# Substitutions in a nanobody directed at the S1 motif of bS1

This site on the S1 motif domain of *Rickettsia typhi* small ribosomal subunit protein bS1 posed a mixed chemical problem: exposed hydrophobic side chains lay beside acidic loops, whose charges are costly to bury without polar partners.

Target sequence: GTIIKAPIRNITDFGIFVVLGNNMDGMIHEGDISWEDNGTDLLKSYKKGDEIECKVLAINFEKEQVSLGIK

Starting nanobody (VHH) sequence: EVQLVESGGGVVQPGGSLRLSCAASGFTLSLDWMYWYRQAAGIERELIARIGVVGNTYYVDSVKGRFTISRDNSENTMYLQMNSLRAEDTGLYYCAKLDWSMARGDELIWGQGTLVTVSS

Structure prediction before any mutation:
Amino acid sequence: GTIIKAPIRNITDFGIFVVLGNNMDGMIHEGDISWEDNGTDLLKSYKKGDEIECKVLAINFEKEQVSLGIK
Amino acid sequence: EVQLVESGGGVVQPGGSLRLSCAASGFTLSLDWMYWYRQAAGIERELIARIGVVGNTYYVDSVKGRFTISRDNSENTMYLQMNSLRAEDTGLYYCAKLDWSMARGDELIWGQGTLVTVSS
Repeated sequence: GTIIKAPIRNITDFGIFVVLGNNMDGMIHEGDISWEDNGTDLLKSYKKGDEIECKVLAINFEKEQVSLGIK
Repeated sequence: EVQLVESGGGVVQPGGSLRLSCAASGFTLSLDWMYWYRQAAGIERELIARIGVVGNTYYVDSVKGRFTISRDNSENTMYLQMNSLRAEDTGLYYCAKLDWSMARGDELIWGQGTLVTVSS
């Protein structure tokens, strides 16, 4: 549930990858960007290098992967 | 090693039901977005349903109301309940997950598929 800000590393059809420290991969899946089913349209409003405020949804410690969402 | 194994396909009459299973190994299924795709002969694979880390689901319009995606975390298995099947639902059904290791983040890891045939 922690809120963080992180810069966008790259944007794909599946979502937004963000820069986290400590060898962690972070991703905001397109389905976790809004309450609506069409989060892919919202992906067009973001660009690499932007800072994005997001919420930690789950941490996969074994894979060093963090699933993130936008409030 | 990440592996996905689909099962539960078969031949059914129109209006019938099937439940597909996707058994996962090498990762914890509930910690990632999971997908069902299908492929009819001569057509590219199409996304039909997905389920997210917090249980949020999405369905394409053609299956909405007829198909239900779910998972059983204790068995590390995802399911697709398919009701009111139509001839147009015939195809090879794949489960998939996102491959986080690719620089673009746009590639999926696939199972081998399970065949669903809807015919009278």

All structures and binding effects were computed from a model of the interface rather than measured. Each design was built on and compared with the incumbent, the best design so far. Numbering is sequential along each chain, not by an antibody scheme, and residues belong to the nanobody unless attributed to the target.

## p.Gly105Asp + p.Leu108Asp

In CDR3, the Gly105 backbone hydrogen-bonded to target Thr12, and Leu108 rested against target Phe14. Introducing two aspartates caused a large predicted loss. No reliable binding mode emerged, perhaps because charge was poorly tolerated beside the phenyl ring.

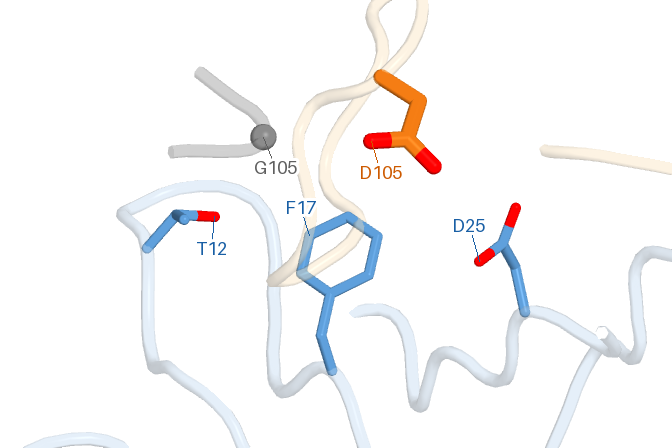
p.Gly105Asp overlaid on the earlier pose near target Thr12, Phe17 and Asp25 (old side chain gray, new orange, target blue). The close-ups each come from a single predicted structure, whose polar contacts are dashed; the text goes by what most predictions agree on, which may be fewer bonds.

## p.Tyr35Trp + p.Val53Thr

Tyr35 contacted target Phe14 and hydrogen-bonded to target His29, while Val53 grazed target Ala58 and Ser67. The design was computed to be strongly unfavorable. Its placement was uncertain, but an indole may have been unable to reproduce the phenol's dual role.

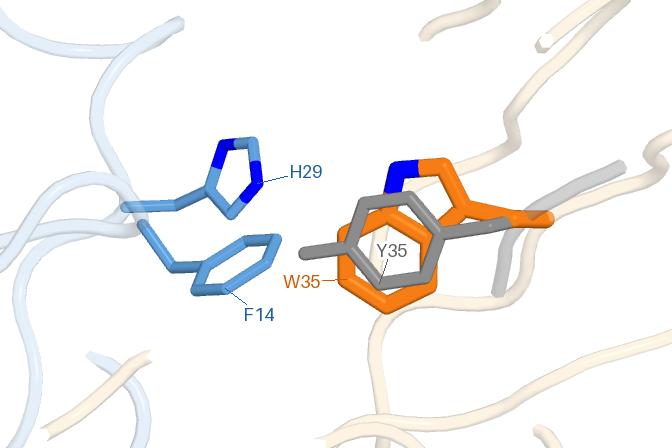
p.Tyr35Trp beside target Phe14 and His29.

## p.Val54Tyr + p.Asn56Arg

In CDR2, Val54 lay against target Leu57, and Asn56 hydrogen-bonded to the target's Asp32 and Gly31 backbone. This pair underperformed in silico. Tyr54 added a hydrogen bond to the target Leu57 backbone, but Arg56 only skimmed the surface, suggesting that losing the asparagine's bonds outweighed the addition.

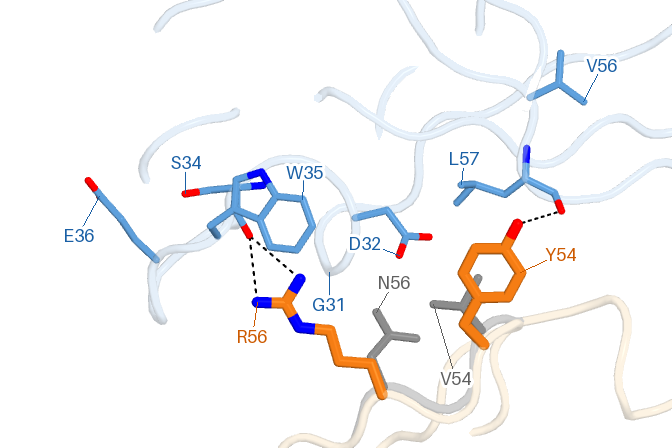
p.Val54Tyr + p.Asn56Arg with target Gly31, Asp32 and Leu57.

## p.Tyr58Phe + p.Met102Leu

Neither original residue made a persistent contact. The substitutions gave a predicted gain and were carried forward. Phe58 settled against target Gly31 and Asp37, and Arg50 gained a salt bridge to that aspartate. Because Leu102 remained unengaged, removal of the hydroxyl was the likelier cause.

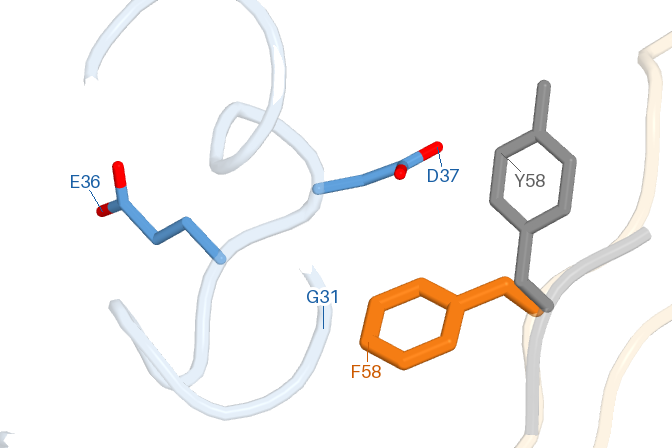
p.Tyr58Phe near target Gly31, Glu36 and Asp37.

## p.Trp100Asn + p.Gly105Trp

Trp100 covered target Asp25, Gly26, Met27 and Gln65, and Gly105 bonded through its backbone to target Thr12. The design was predicted to impair binding severely. It could not be placed with confidence; loss of the broad indole surface or crowding at position 105 could have been responsible.

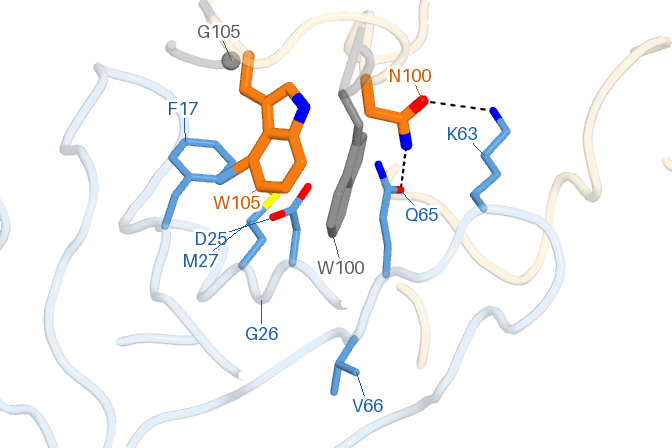
p.Trp100Asn + p.Gly105Trp with target Phe17, Asp25, Met27 and Gln65.

## p.Phe58Tyr + p.Gly105Val

Phe58 touched target Gly31 and Asp37, while Gly105 retained its bond to target Thr12. A predicted loss followed. Tyr58 merely brushed target Asp37, which lost its bridge to Arg50, again suggesting that the hydroxyl interfered. CDR3 may also have contributed, since Val105 disengaged and Asp106 approached the like charge of target Asp13.

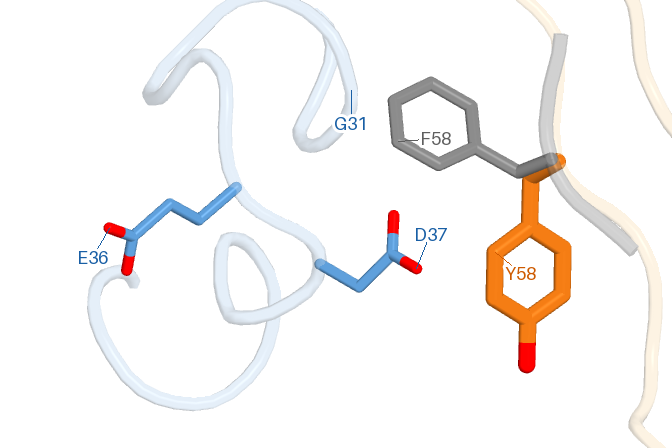
p.Phe58Tyr near target Gly31, Glu36 and Asp37.

## p.Trp33Tyr + p.Asp106His

Trp33 lay across target His29, Gly31 and Asp32, hydrogen-bonding to the last, and Asp106 contacted target Thr12. The design underperformed markedly in silico. Tyr33 kept the bond but shifted toward target Met27 and Ser67, while His106 still met target Thr12. Arg50 and Phe58 lost target Asp37, suggesting a looser fit along the acidic loop.

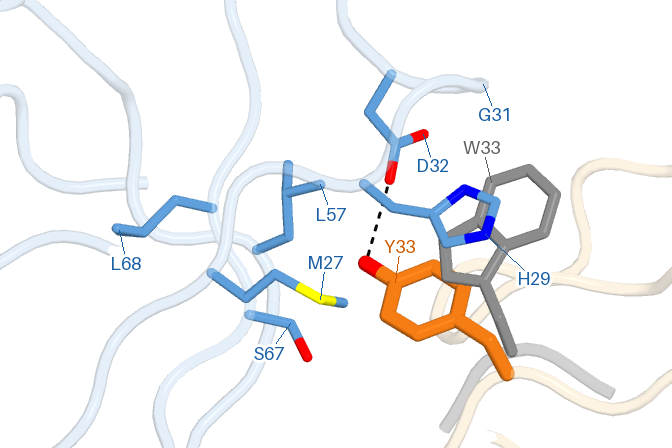
p.Trp33Tyr among target Met27, His29, Asp32 and Ser67.

## p.Tyr35His + p.Arg50Ala

Tyr35 engaged target Phe14 and His29, and Arg50 formed salt bridges with target Glu30 and Asp37. Replacing both was computed to be unfavorable. His35 preserved only the bond to target His29. New packing around target Trp35 apparently failed to repay the missing bridges and aromatic contact.

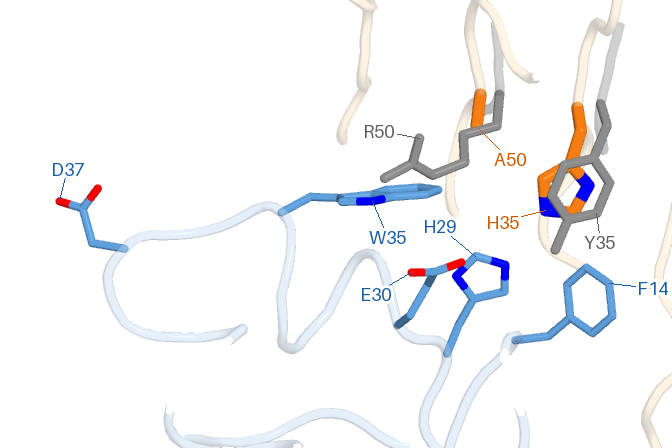
p.Tyr35His + p.Arg50Ala with target Phe14, His29, Glu30, Trp35 and Asp37.

## p.Gly26Glu + p.Trp33Leu

The Gly26 backbone hydrogen-bonded to target Lys63, and Trp33 spanned target His29, Gly31 and Asp32. The predicted loss was large, and no dependable complex was obtained. Leucine's lack of a ring and a side-chain donor offered one explanation, although replacing the flexible glycine could also have mattered.

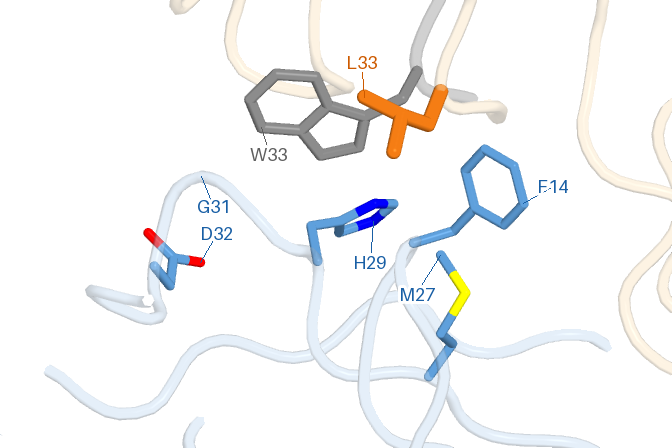
p.Trp33Leu near target His29, Gly31 and Asp32.

## p.Asp32Tyr + p.Asp106Ala

The nanobody's Asp32 had no lasting partner, while Asp106 touched target Thr12. This design outperformed the incumbent in silico and replaced it. Tyr32 hydrogen-bonded to target Asn60, Ala106 met target Phe14, and Trp100 and Leu102 reached target Phe17. Some contacts lapsed, including the Arg50 bridge to target Asp37, but shedding two carboxylates plausibly suited this acidic surface.

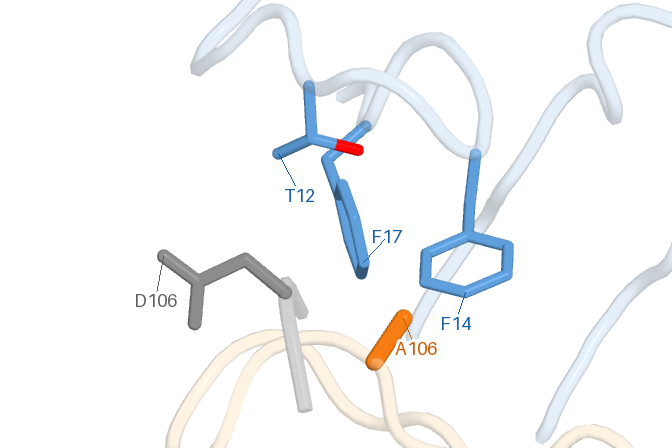
p.Asp106Ala beside target Thr12, Phe14 and Phe17.

## p.Tyr32Leu + p.Leu108Phe

Tyr32 bonded to target Asn60, and Leu108 adjoined target Phe14. The pair was computed to be highly unfavorable. Leu32 lost contact, whereas Phe108 stayed on target Phe14. The missing hydrogen bond was a plausible cause, though the larger ring could not be excluded.

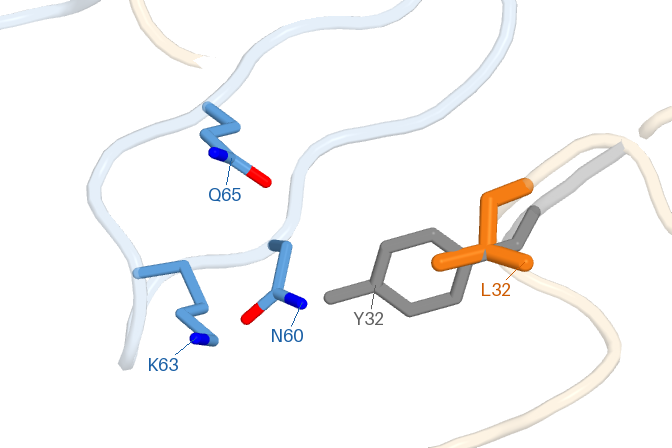
p.Tyr32Leu near target Asn60, Lys63 and Gln65.

## p.Leu31Asp + p.Leu102Ile

Leu31 rested on target Asn60, and Leu102 contacted target Phe17 and Asp25. The substitutions were predicted to impair binding. Ile102 kept its contacts and added target Arg9. Asp31 hydrogen-bonded to target Asn60 while Tyr32 ceased to, suggesting competition for that partner.

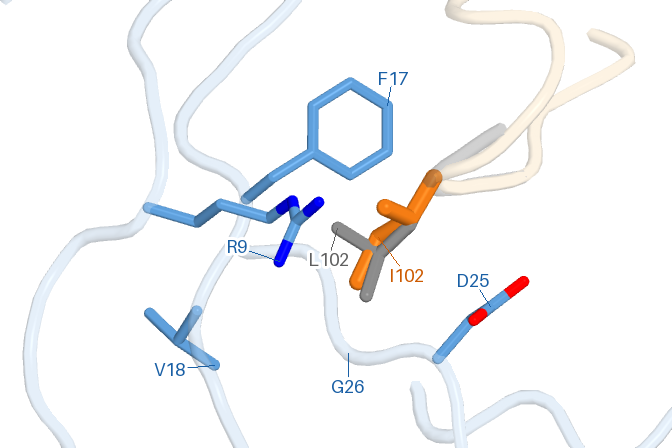
p.Leu102Ile with target Arg9, Phe17 and Asp25.

## p.Trp33Tyr + p.Asn56Arg

Trp33 and Asn56 both contacted target Gly31 and hydrogen-bonded to target Asp32. Their replacement brought a large predicted loss. Tyr33 kept its bond but no longer covered target Gly31, and Arg56 bonded only to that glycine's backbone. The loop apparently rewarded precise fit more than added positive charge.

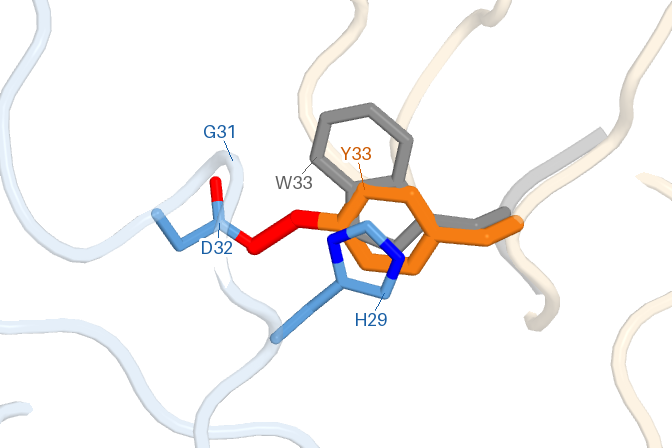
p.Trp33Tyr beside target His29, Gly31 and Asp32.

## p.Tyr32Arg + p.Arg50Tyr

Tyr32 bonded to target Asn60, and Arg50 paired with target Glu30. Exchanging the two residue types underperformed badly in silico. Arg32 bonded to target Gln65 instead, and Tyr50 lay against target His29 and Gly31. These contacts probably could not replace the salt bridge and the original hydrogen bond.

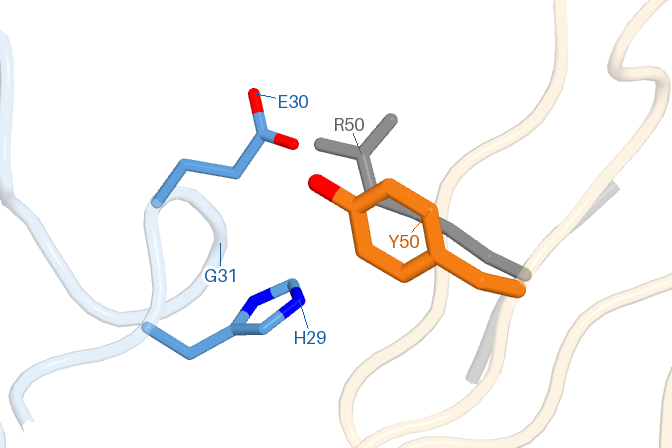
p.Arg50Tyr near target His29, Glu30 and Gly31.

## p.Asp99Glu + p.Ser101Arg

Asp99 lacked a stable contact, and Ser101 only grazed target Phe17, Asp25 and Gln65. The design was predicted to improve binding and became the incumbent. Arg101 formed a salt bridge with target Asp25 and a hydrogen bond to the target Lys63 backbone, while Tyr32 also engaged target Gln65. Glu99 made only marginal contact, so the arginine probably contributed more, although it was not tested alone.

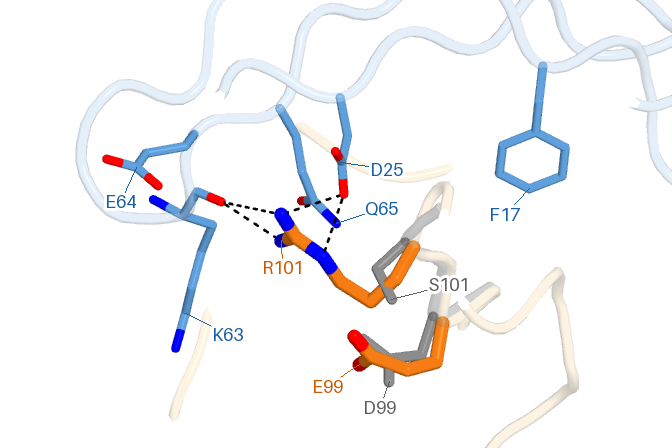
p.Asp99Glu + p.Ser101Arg with target Asp25, Lys63 and Gln65.

## p.Thr57Ala + p.Leu102Met

Thr57 had no consistent partner; Leu102 touched target Arg9, Phe17 and Asp25, with a backbone hydrogen bond to the last. The pair was computed to be favorable and was retained. Met102 kept the same partners and Ala57 acquired none, so the contacts did not explain the gain.

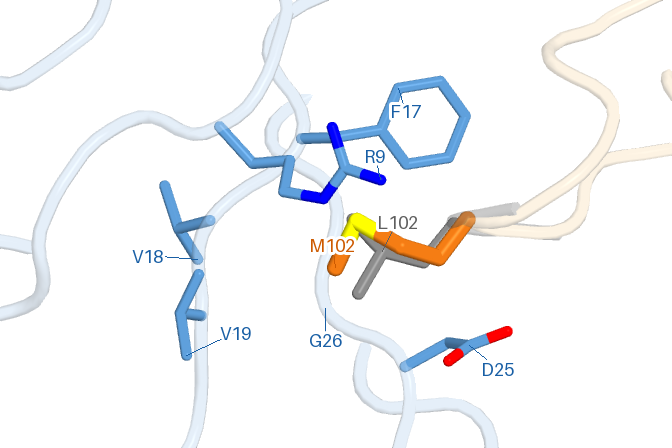
p.Leu102Met with target Arg9, Phe17 and Asp25.

## p.Tyr35Leu + p.Val53Asn

Tyr35 engaged target Phe14 and His29, while Val53 lightly touched target Ala58 and Ser67. A large predicted loss resulted, with no well-defined binding mode. As with the other Tyr35 replacements, loss of the phenol was a likely but unisolated cause.

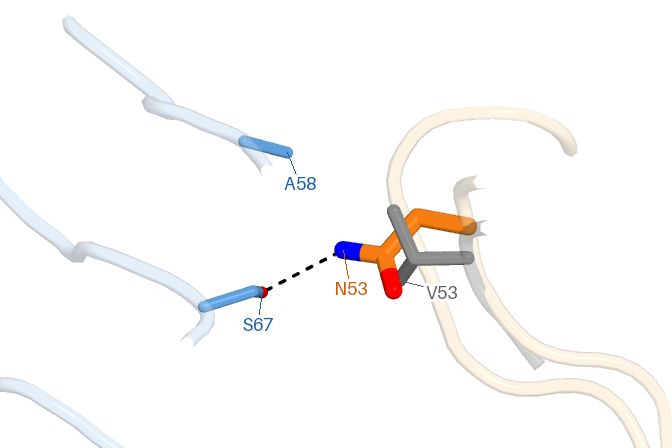
p.Val53Asn near target Ala58 and Ser67.

## p.Arg50Val + p.Gly105Arg

In this incumbent, Arg50 again bridged target Glu30 and Asp37, and Gly105 brushed target Phe17. The design was predicted to impair binding greatly. Its pose was unresolved, but valine could form neither salt bridge, and arginine may have crowded CDR3.

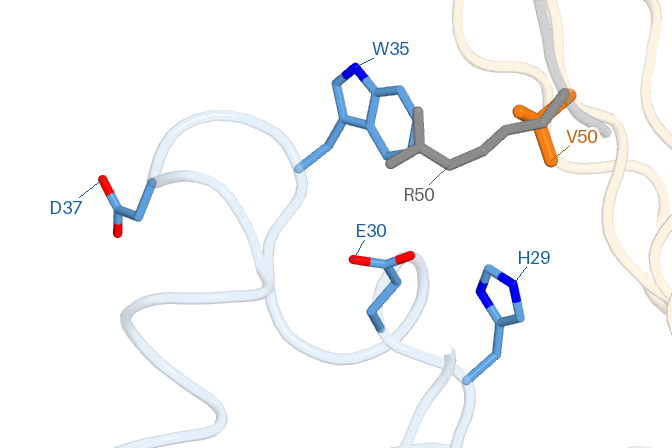
p.Arg50Val near target His29, Glu30, Trp35 and Asp37.

## p.Asp32Tyr + p.Thr57Ala + p.Tyr58Phe + p.Asp99Glu + p.Ser101Arg + p.Asp106Ala

The best design carried these six substitutions, position 102 having returned to methionine. It far outperformed the starting nanobody in silico, and its interface was predicted with confidence.

Final sequence: EVQLVESGGGVVQPGGSLRLSCAASGFTLSLYWMYWYRQAAGIERELIARIGVVGNAFYVDSVKGRFTISRDNSENTMYLQMNSLRAEDTGLYYCAKLEWRMARGAELIWGQGTLVTVSS

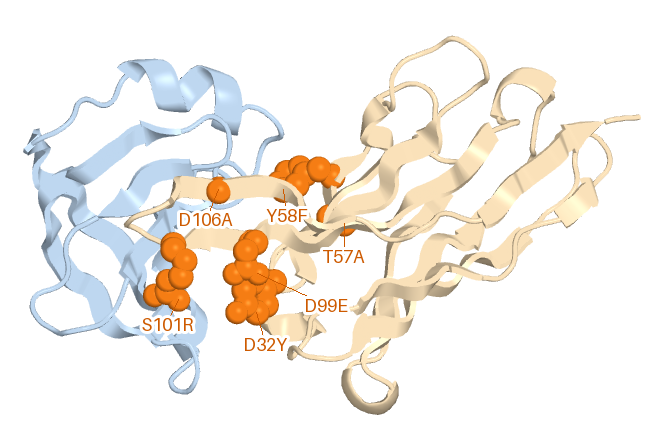
The final complex, with the target pale blue, the nanobody pale orange and the substituted side chains as orange spheres.

## What the predictions favored

The predictions favored an aromatic center able to form hydrogen bonds: Trp33 over target His29, Gly31 and Asp32, Tyr35 at target Phe14 and His29, Trp100 across target Phe17, Met27 and Gln65, and Tyr32 at target Asn60 and Gln65. Nonpolar Leu98, Ala106 and Leu108 surrounded target Phe14, while Met102 covered target Phe17 and Phe58 lay against target Gly31.

The target's carboxylates were best met by well-placed partners: Arg50 for target Glu30 and Asp37, Arg101 for target Asp25, and the short, neutral Asn56 for target Asp32.

The predictions disfavored designs that replaced Trp33, Tyr35, Arg50 or Trp100, enlarged Gly105, put arginine at position 56, or introduced aspartate at positions 31 or 108. Because substitutions were made in pairs, each single-position preference remained an inference.